# Tuning a helical minibinder against a transposase zinc-finger protein

The target is a transposase IS204/IS1001/IS1096/IS1165 zinc-finger domain-containing protein from Cyanobacteriota, possibly just one domain of it. The binding site runs mostly across strands and neighbouring loops, mixing hydrophobic and aromatic side chains with lysines and arginines.

Target sequence: MQPLLTKLLNLPGVEVEDYYDLGDQLILDVEAQTDRATCPRCHQDSHHVHQNHPYLVRDLSISDRTVLLRVNRRQFKCLTFGKPFSEPLNFVGKRRKHTDRFCKAMVQQLIHSDAHNVAMNNGLTDEEVASIVKYIAKKT

Starting 74-residue minibinder: SELEEEFERVEQEIEKEYEEEVDQLIAEGEAGGMSPEDIQFVLSILRSQLRFDIDEEFQEIEILEEMAEEERAA

Predicted complex (target, then binder):
């Protein structure tokens, strides 16, 4: 739908459908490019969308504007067990409020600064920065 | 029961996270010049997100309990 913004965003497997200009914030409506998800219990693919939910996830800023992704996060129905499961996304962890690359950028800033300065410079609380560090540490 | 206590604990944890996010949005939105309409738009997304996060976590807890019962029965 928005091929130039999709290229600019450069998130693998994600297309930008629309955008919303809120002044100092920009919301990008994004969709995953896949039509199926692998059930973590039976390891079979499902193409049966059970339901979907909009989620706001903060990504890296563009020209000093805060970027929020409105993700259409989908649940699929396991064809073997008949139970719903959420599709995994390759750019954001389960229930995380920031993309993985945003989190990695915060950790990179900590190399040359401290948690309080990183929090202030990025509009985060000290608790959020601590949570991001813990999440990135567990990811590896 | 232990399961009901787990549901309540997880629900309260998720609600607390969203309350903090809502408070921050209102404070930063007003300071940054967001219109009341823009603030309401983002708040509506966050409220919907809260409901689904709670539902998703309940679904996961139920699945893990079913798997544990199946292992005990085997």
């Amino acid at each position: 739908m928005q091929p130039l913004l999709t290229k600019l965003l450069n998130l693998p497997g994600v297309e930008v459908e629309d955008y919303y200009d809120l002044g100092d914030q920009l919301i990008l409506d994004v969709e995953a490019q896949t039509d199926r998800a692998t059930c973590p219990r039976c390891h079979q693919d499902s193409h049966h969308v059970h339901q979907n939910h909009p989620y706001l996830v903060r990504d890296l800023s563009i020209s000093d504007r805060t970027v929020l992704l409105r993700v259409n996060r989908r649940q699929f129905k396991c064809l073997t067990f008949g139970k719903p499961f959420s599709e995994p996304l390759n750019f954001v962890g389960k229930r995380r409020k920031h993309t993985d690359r945003f989190c990695k950028a915060m950790v990179q800033q900590l190399i040359h600064s401290d948690a309080h300065n990183v929090a202030m410079n990025n509009g985060l609380t000290d608790e959020e920065v601590a949570s991001i560090v813990k999440y990135i540490a567990k990811k590896t | 029961s232990e399961l009901e206590e787990e549901f309540e604990r997880v629900e309260q944890e998720i609600e607390k996270e969203y309350e903090e996010e809502v408070d921050q949005l209102i404070a930063e939105g007003e300071a940054g010049g967001m219109s009341p309409e823009d603030i309401q738009f983002v708040l509506s997304i966050l409220r919907s997100q809260l409901r689904f996060d709670i539902d998703e976590e309940f679904q996961e807890i139920e699945i893990l309990e079913e798997m544990a019962e199946e292992e005990r029965a085997a």

All structures and binding effects here are computed estimates, and it would take experiments to confirm them.

At the start, the binder's helix 2 lies along the target's strands, while helix 1 reaches the target loop holding Arg95 and Lys97. Changes are always in the binder, and each variant is made from and compared with the best design so far, called the parent.

## Helix 2 along the strands

For binding to the target, Leu46→Phe is predicted to be detrimental. Leu46, on helix 2, rests against target Leu56, and the phenylalanine does too. Elsewhere, though, binder Phe41 leaves target Tyr20, binder Gln59 loses its hydrogen bond to target Gln75, and binder Glu21 comes near the like charge of target Glu128. The larger ring may shift how the binder sits, and the parent keeps its leucine.

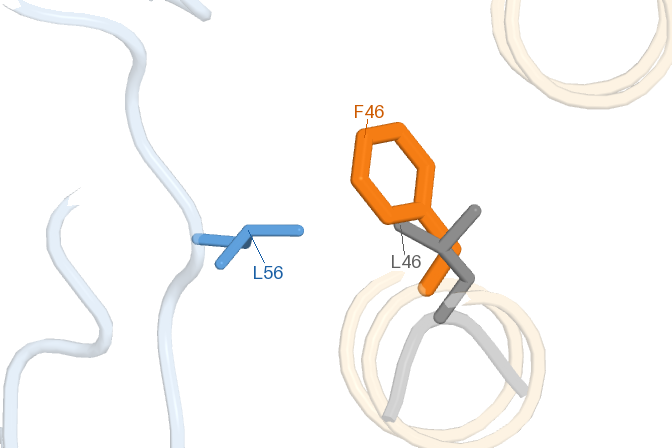
Leu46→Phe beside target Leu56, with the old side chain in gray, the new one in orange and the target residue in blue. The close-ups each come from a single predicted structure, whose polar contacts are dashed; some don't hold up in repeat predictions, and the text doesn't count them.

After Ile14→Arg + Glu56→Ala, the binder is expected to bind far more loosely. In the parent, Ile14 on helix 1 leans on target Arg95, and Glu56 on helix 2 hydrogen-bonds to target Ser86. The variant cannot be placed reliably on the target, so its contacts are unknown. Putting a positive charge beside Arg95 and removing a hydrogen bond could both hurt, but their effects cannot be separated. Neither change is kept.

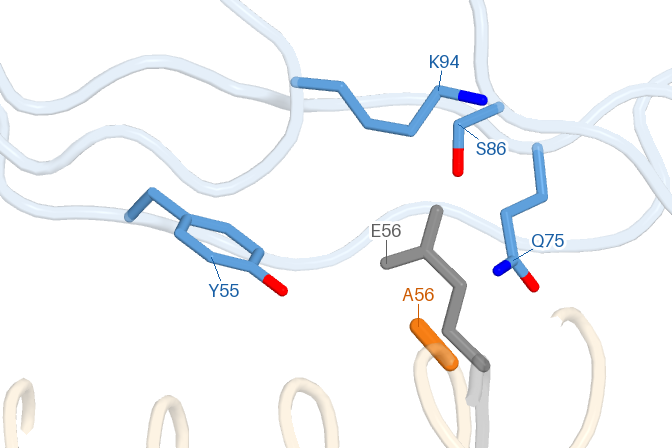
The Glu56→Ala change with target Tyr55, Gln75, Ser86 and Lys94.

Glu56→Arg yields a binder predicted to grip the target far less firmly than the parent. Again there is no dependable bound arrangement to inspect. The glutamate that bonded to target Ser86 becomes a long cation in the neighbourhood of target Arg73, Lys94 and Arg95, so repulsion is a reasonable inference. Glu56 stays.

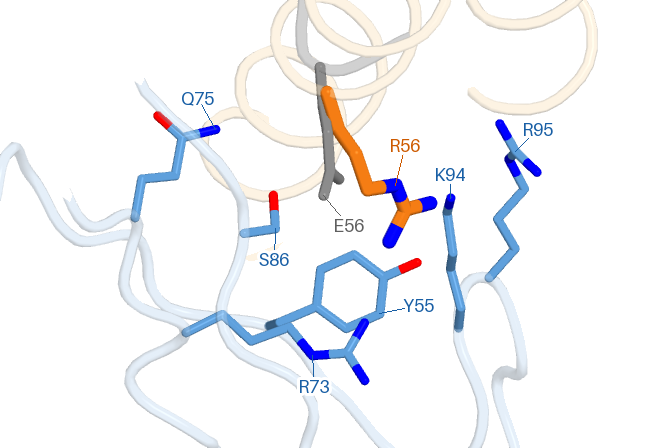
Glu56→Arg among target Tyr55, Arg73, Gln75, Ser86, Lys94 and Arg95.

Within helix 2, the Phe52→Trp change does not appreciably alter the predicted affinity. Phenylalanine lies against target His53, and tryptophan holds that contact while also reaching target Gln51. There appears to be room for a bigger ring but little reward for it, so the parent stands.

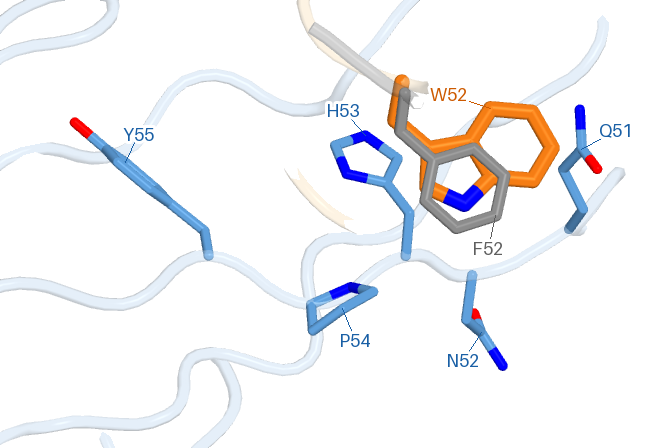
Phe52→Trp alongside target Gln51, Asn52, His53, Pro54 and Tyr55.

The Phe52→Leu variant is computed to be a weaker binder than the parent. Leucine still meets target His53, so a lost partner does not account for the drop. Together with the tryptophan result, this suggests that a broad aromatic face suits the spot better than a smaller, branched side chain. Phe52 is retained.

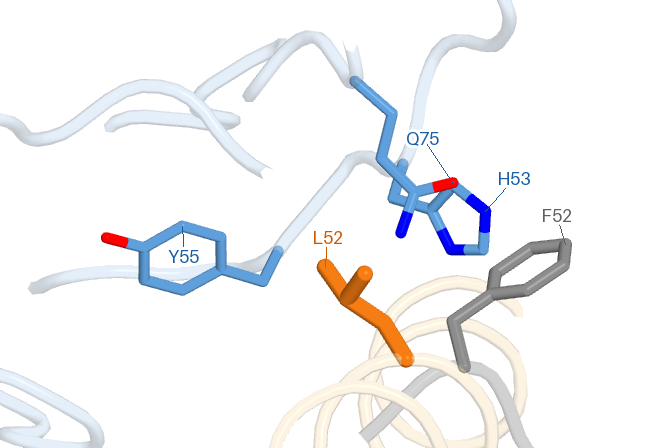
Phe52→Leu with target His53, Tyr55 and Gln75.

For modelled binding, Gln49→Asn is beneficial. Both amides on helix 2 sit against target Tyr55 and hydrogen-bond to the backbone of target Leu56, but asparagine also packs against that leucine. Nearby, binder Ser48 gains a hydrogen bond to the backbone of target Pro54, while binder Phe41 and Phe52 pick up target Arg70 and Tyr55, respectively. Shortening the side chain by a methylene may let the helix settle closer to the strand. This variant becomes the parent.

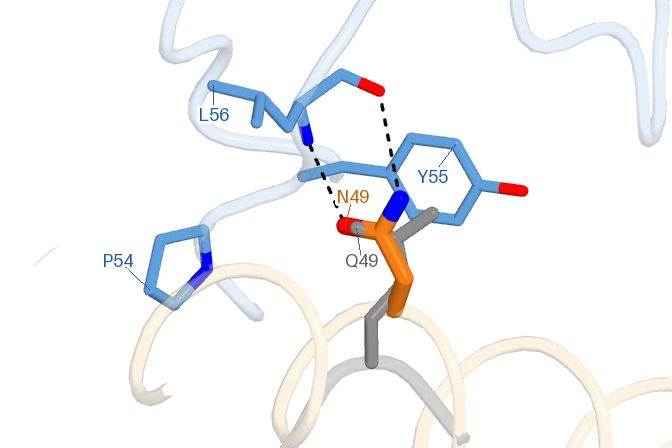
Gln49→Asn facing target Pro54, Tyr55 and Leu56.

## The flanks of the central contact

After Ile61→Ala, the binder is predicted to bind tighter. Neither side chain at this helix 2 position makes lasting contact with the target, so the contacts do not explain the gain. Alanine favors helices more than the β-branched isoleucine does, which offers one possible indirect reason. Ala61 is carried forward.

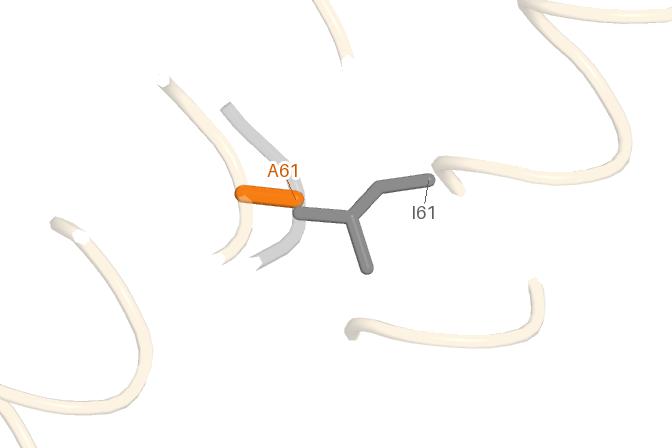
Ile61→Ala, with no target residue close enough to be drawn.

Val10→Ile gives a binder that, in the model, holds the target about as firmly as the parent. Valine on helix 1 only grazes target Arg95, as does the slightly larger isoleucine. Binder Ile45 gains a contact with target Pro54 without a clear benefit, and Val10 remains.

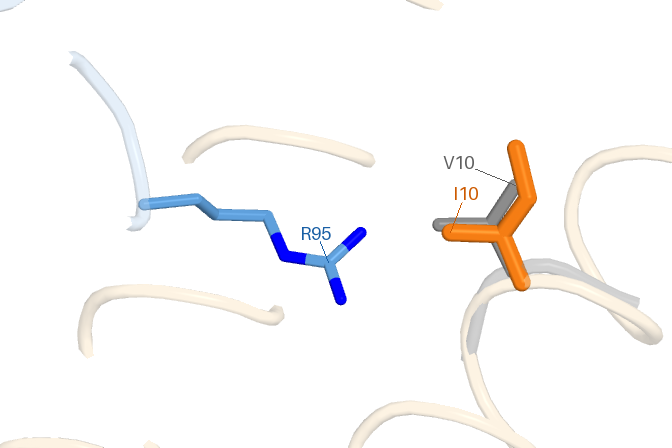
Val10→Ile near target Arg95.

Within helix 2, Val42→Leu + Asp55→Phe increases the predicted affinity. Val42 only skims target Leu22, Ile27 and Leu56, whereas the longer leucine nestles against target Leu22, Leu56 and Leu68. Asp55 has marginal contact with target Gln51, His53 and Gln75, whereas phenylalanine lies against target Gln75, Pro84 and Phe85.

Among other shifts, binder Glu13 gains a salt bridge to target Arg95, and binder Phe41 lets go of target Tyr20 and Ile27. Both changes plausibly bury more nonpolar surface, but neither can be credited alone. The pair enters the parent.

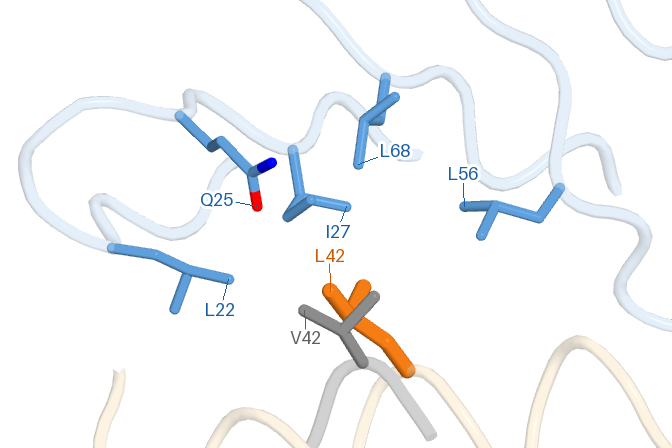
The Val42→Leu change with target Leu22, Gln25, Ile27, Leu56 and Leu68.

## Helix 1 and the charged loops

The Gln24→His variant is essentially no different from the parent in computed binding. Glutamine on helix 1 brushes target Thr125 and Glu128, and histidine stays just as peripheral while also brushing target Gly123. Binder Met34 gains target Gln25 as binder Phe55 loses target Phe85. The change is not adopted.

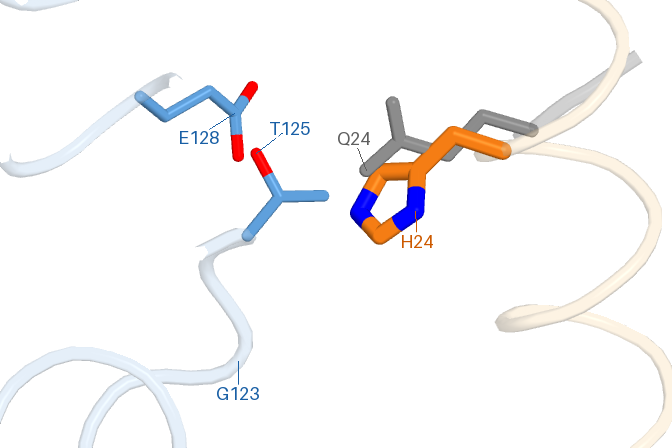
Gln24→His near target Gly123, Thr125 and Glu128.

For binding to the target, Leu25→Met is predicted to be neutral. Leu25 on helix 1 has no regular target partner, and the flexible methionine only just reaches target Leu56. Binder Phe41 and Leu42 gain target Ile27, while binder Leu42 and Phe55 lose target Leu56 and Phe85, respectively. These exchanges may roughly cancel, and Leu25 stays.

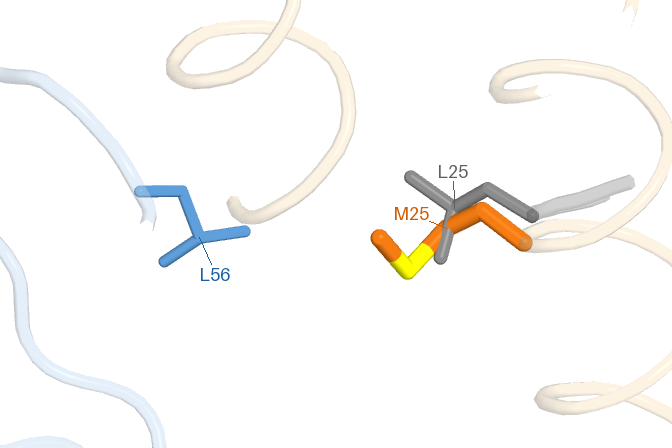
Leu25→Met near target Leu56.

After Glu17→Leu + Ile45→Met, the modelled binding is much looser. On helix 2, methionine keeps the isoleucine's contacts with target Pro54, Tyr55, Leu56 and Arg70. On helix 1, leucine cannot replace the glutamate's salt bridge to target Arg95, and binder Glu13 and Ile14 lose that arginine too, although binder Glu60 picks it up. The contacts point toward position 17, but this pair alone cannot establish the cause. Both changes are dropped.

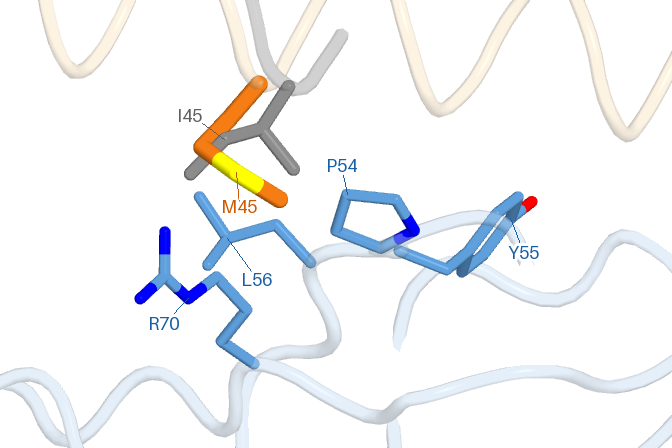
The Ile45→Met change with target Pro54, Tyr55, Leu56 and Arg70.

Glu70→Ala yields a binder expected to grip the target about as firmly as the parent. This glutamate, late in helix 2, paired with target Arg41 in the starting design, but it has no persistent partner in the present parent, and neither does alanine. That probably explains why its charge is dispensable. The parent is unchanged.

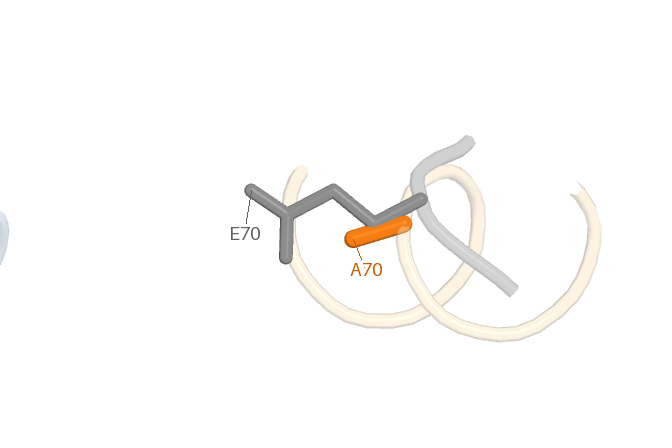
Glu70→Ala, with no target residue near enough to show.

Within helix 2, Arg51→Glu + Glu57→Arg decreases the computed affinity. Position 51 makes no sustained target contact with either charge. Glu57, however, forms salt bridges with target Lys94 and Arg95, and arginine replaces them with a like charge next to Arg95. Binder Glu13 and Glu17 also lose their bridges to target Arg95, as does binder Glu21 to target Lys97, which binder Asp53 now takes up. The reversal at 57 looks the likelier cause, though it is not isolated, and the pair is discarded.

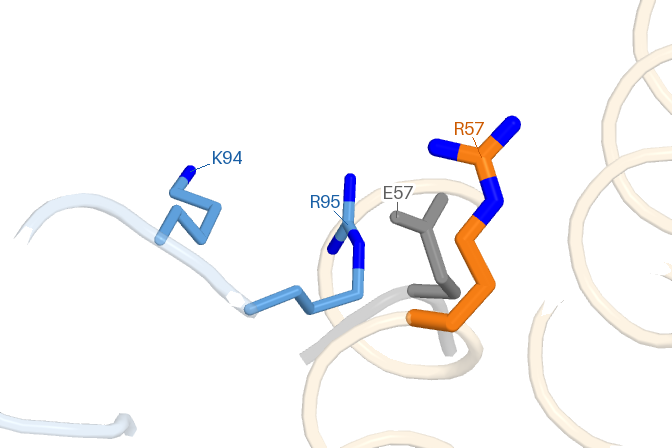
The Glu57→Arg change beside target Lys94 and Arg95.

The Phe41→Met + Glu56→Asp variant is on a par with the parent in predicted binding. On helix 2, position 41 trades target Arg70 for target Ile27. Aspartate at 56 preserves the hydrogen bond to target Ser86 and adds a salt bridge to target Arg73. Given the earlier alanine and arginine variants, this fits a preference for an acid at 56, although the paired changes could be offsetting each other. Neither is carried forward.

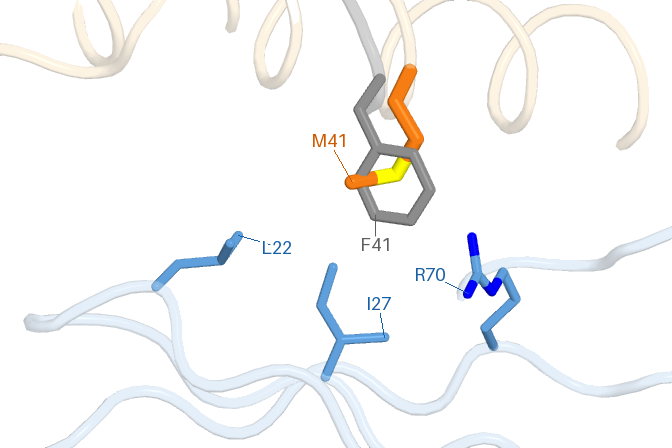
The Phe41→Met change with target Leu22, Ile27 and Arg70.

For binding to the target, Glu17→Leu alone is predicted to be strongly detrimental. The salt bridge to target Arg95 disappears, and leucine finds no stable partner. Binder Glu13 and Ile14 again lose that arginine, and binder Glu57 loses its bridge to target Lys94. A new bridge from binder Glu60 to target Arg95 does not rescue the variant. This change is thus enough for a large loss without Ile45→Met, perhaps because Glu17 holds the arginine where its helix 1 neighbours can reach it. Glu17 stays.

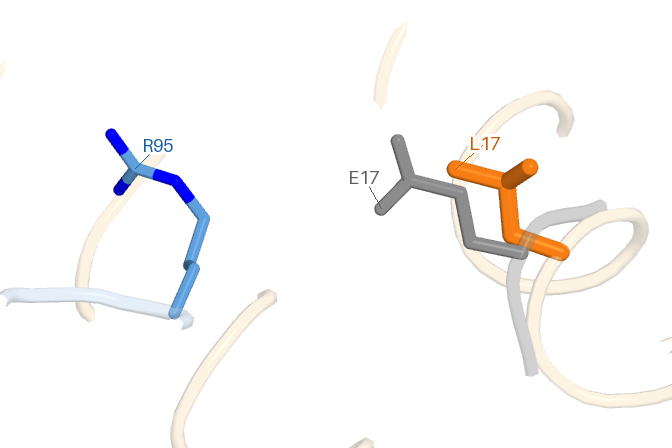
Glu17→Leu beside target Arg95.

After Val10→Ile + Gln12→Ala, the binder is expected to bind much as before. Position 10 again makes only glancing contact with target Arg95, and position 12 has no consistent partner as glutamine or alanine. Both seem to lie outside the main binding face of helix 1, and the parent stands.

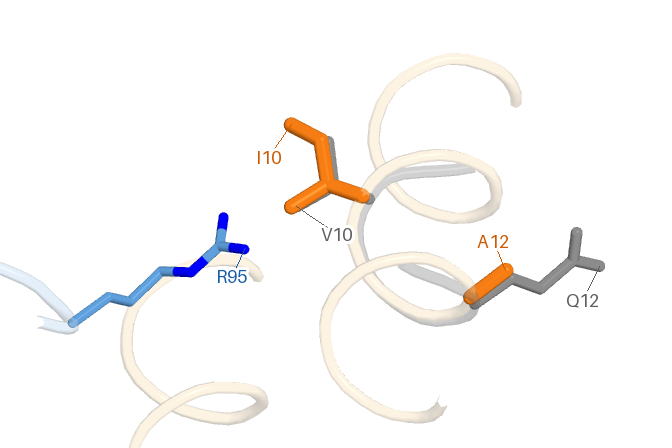
Val10→Ile + Gln12→Ala with target Arg95.

Glu21→Asp yields a binder whose computed grip is about as firm as the parent's. The shorter acid on helix 1 still lies against target Lys97 and forms a salt bridge with it, suggesting that either length can serve. Binder Phe55 loses target Phe85, and binder Glu57 loses its bridge to target Arg95, at no clear cost. Glu21 is kept.

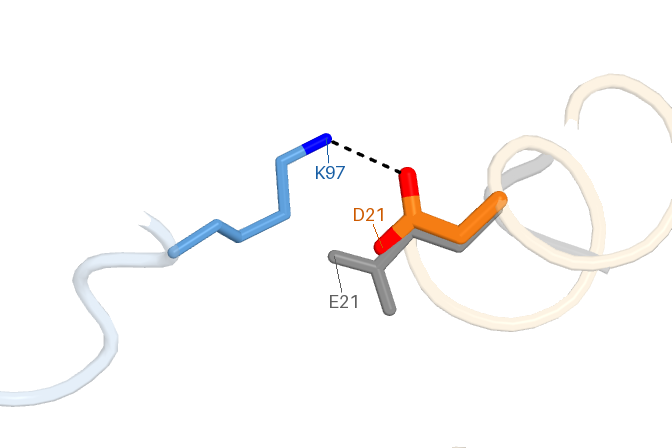
Glu21→Asp beside target Lys97.

## The interface as a whole

The best design carries Val42→Leu + Gln49→Asn + Asp55→Phe + Ile61→Ala. It is predicted to bind far better than the starting design, and its interface is modelled with confidence.

Final sequence: SELEEEFERVEQEIEKEYEEEVDQLIAEGEAGGMSPEDIQFLLSILRSNLRFDIFEEFQEAEILEEMAEEERAA

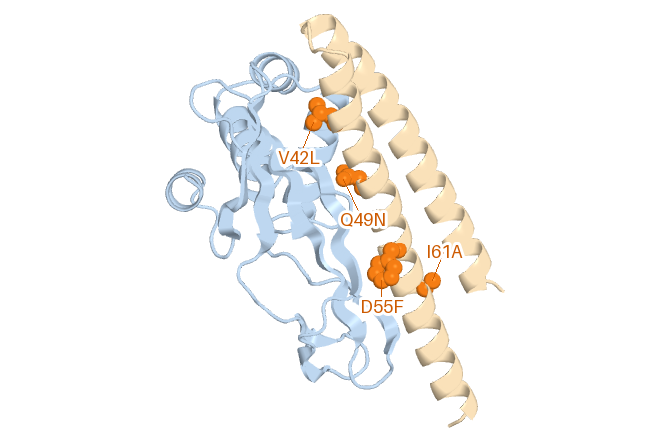
The whole final complex, with the target in pale blue, the binder in pale orange and the side chains that differ from the start as orange spheres.

The predictions favor a helix fitted closely to the target strand from His53 to Leu56. On the binder, that means aliphatic side chains at 42, 45 and 46, a short amide at 49 that joins Ser48 in bonding to the target backbone, and an aromatic ring at 52. Leucine at 42 and phenylalanine at 55, favored as a pair, extend the packing toward target Leu68 and Pro84. Alanine at binder position 61 helps without a direct contact.

Around this core, the predictions favor acids facing the target's basic residues: binder Glu17 above all, at target Arg95, along with binder Glu57 at target Lys94 and Arg95, and either acid at binder positions 21 and 56. They argue against leucine at 17 or 52, phenylalanine at 46, and positive charge at 56 and probably 57. The changes tried at the binder's fringe, at 10, 12, 24, 25 and 70, make little predicted difference.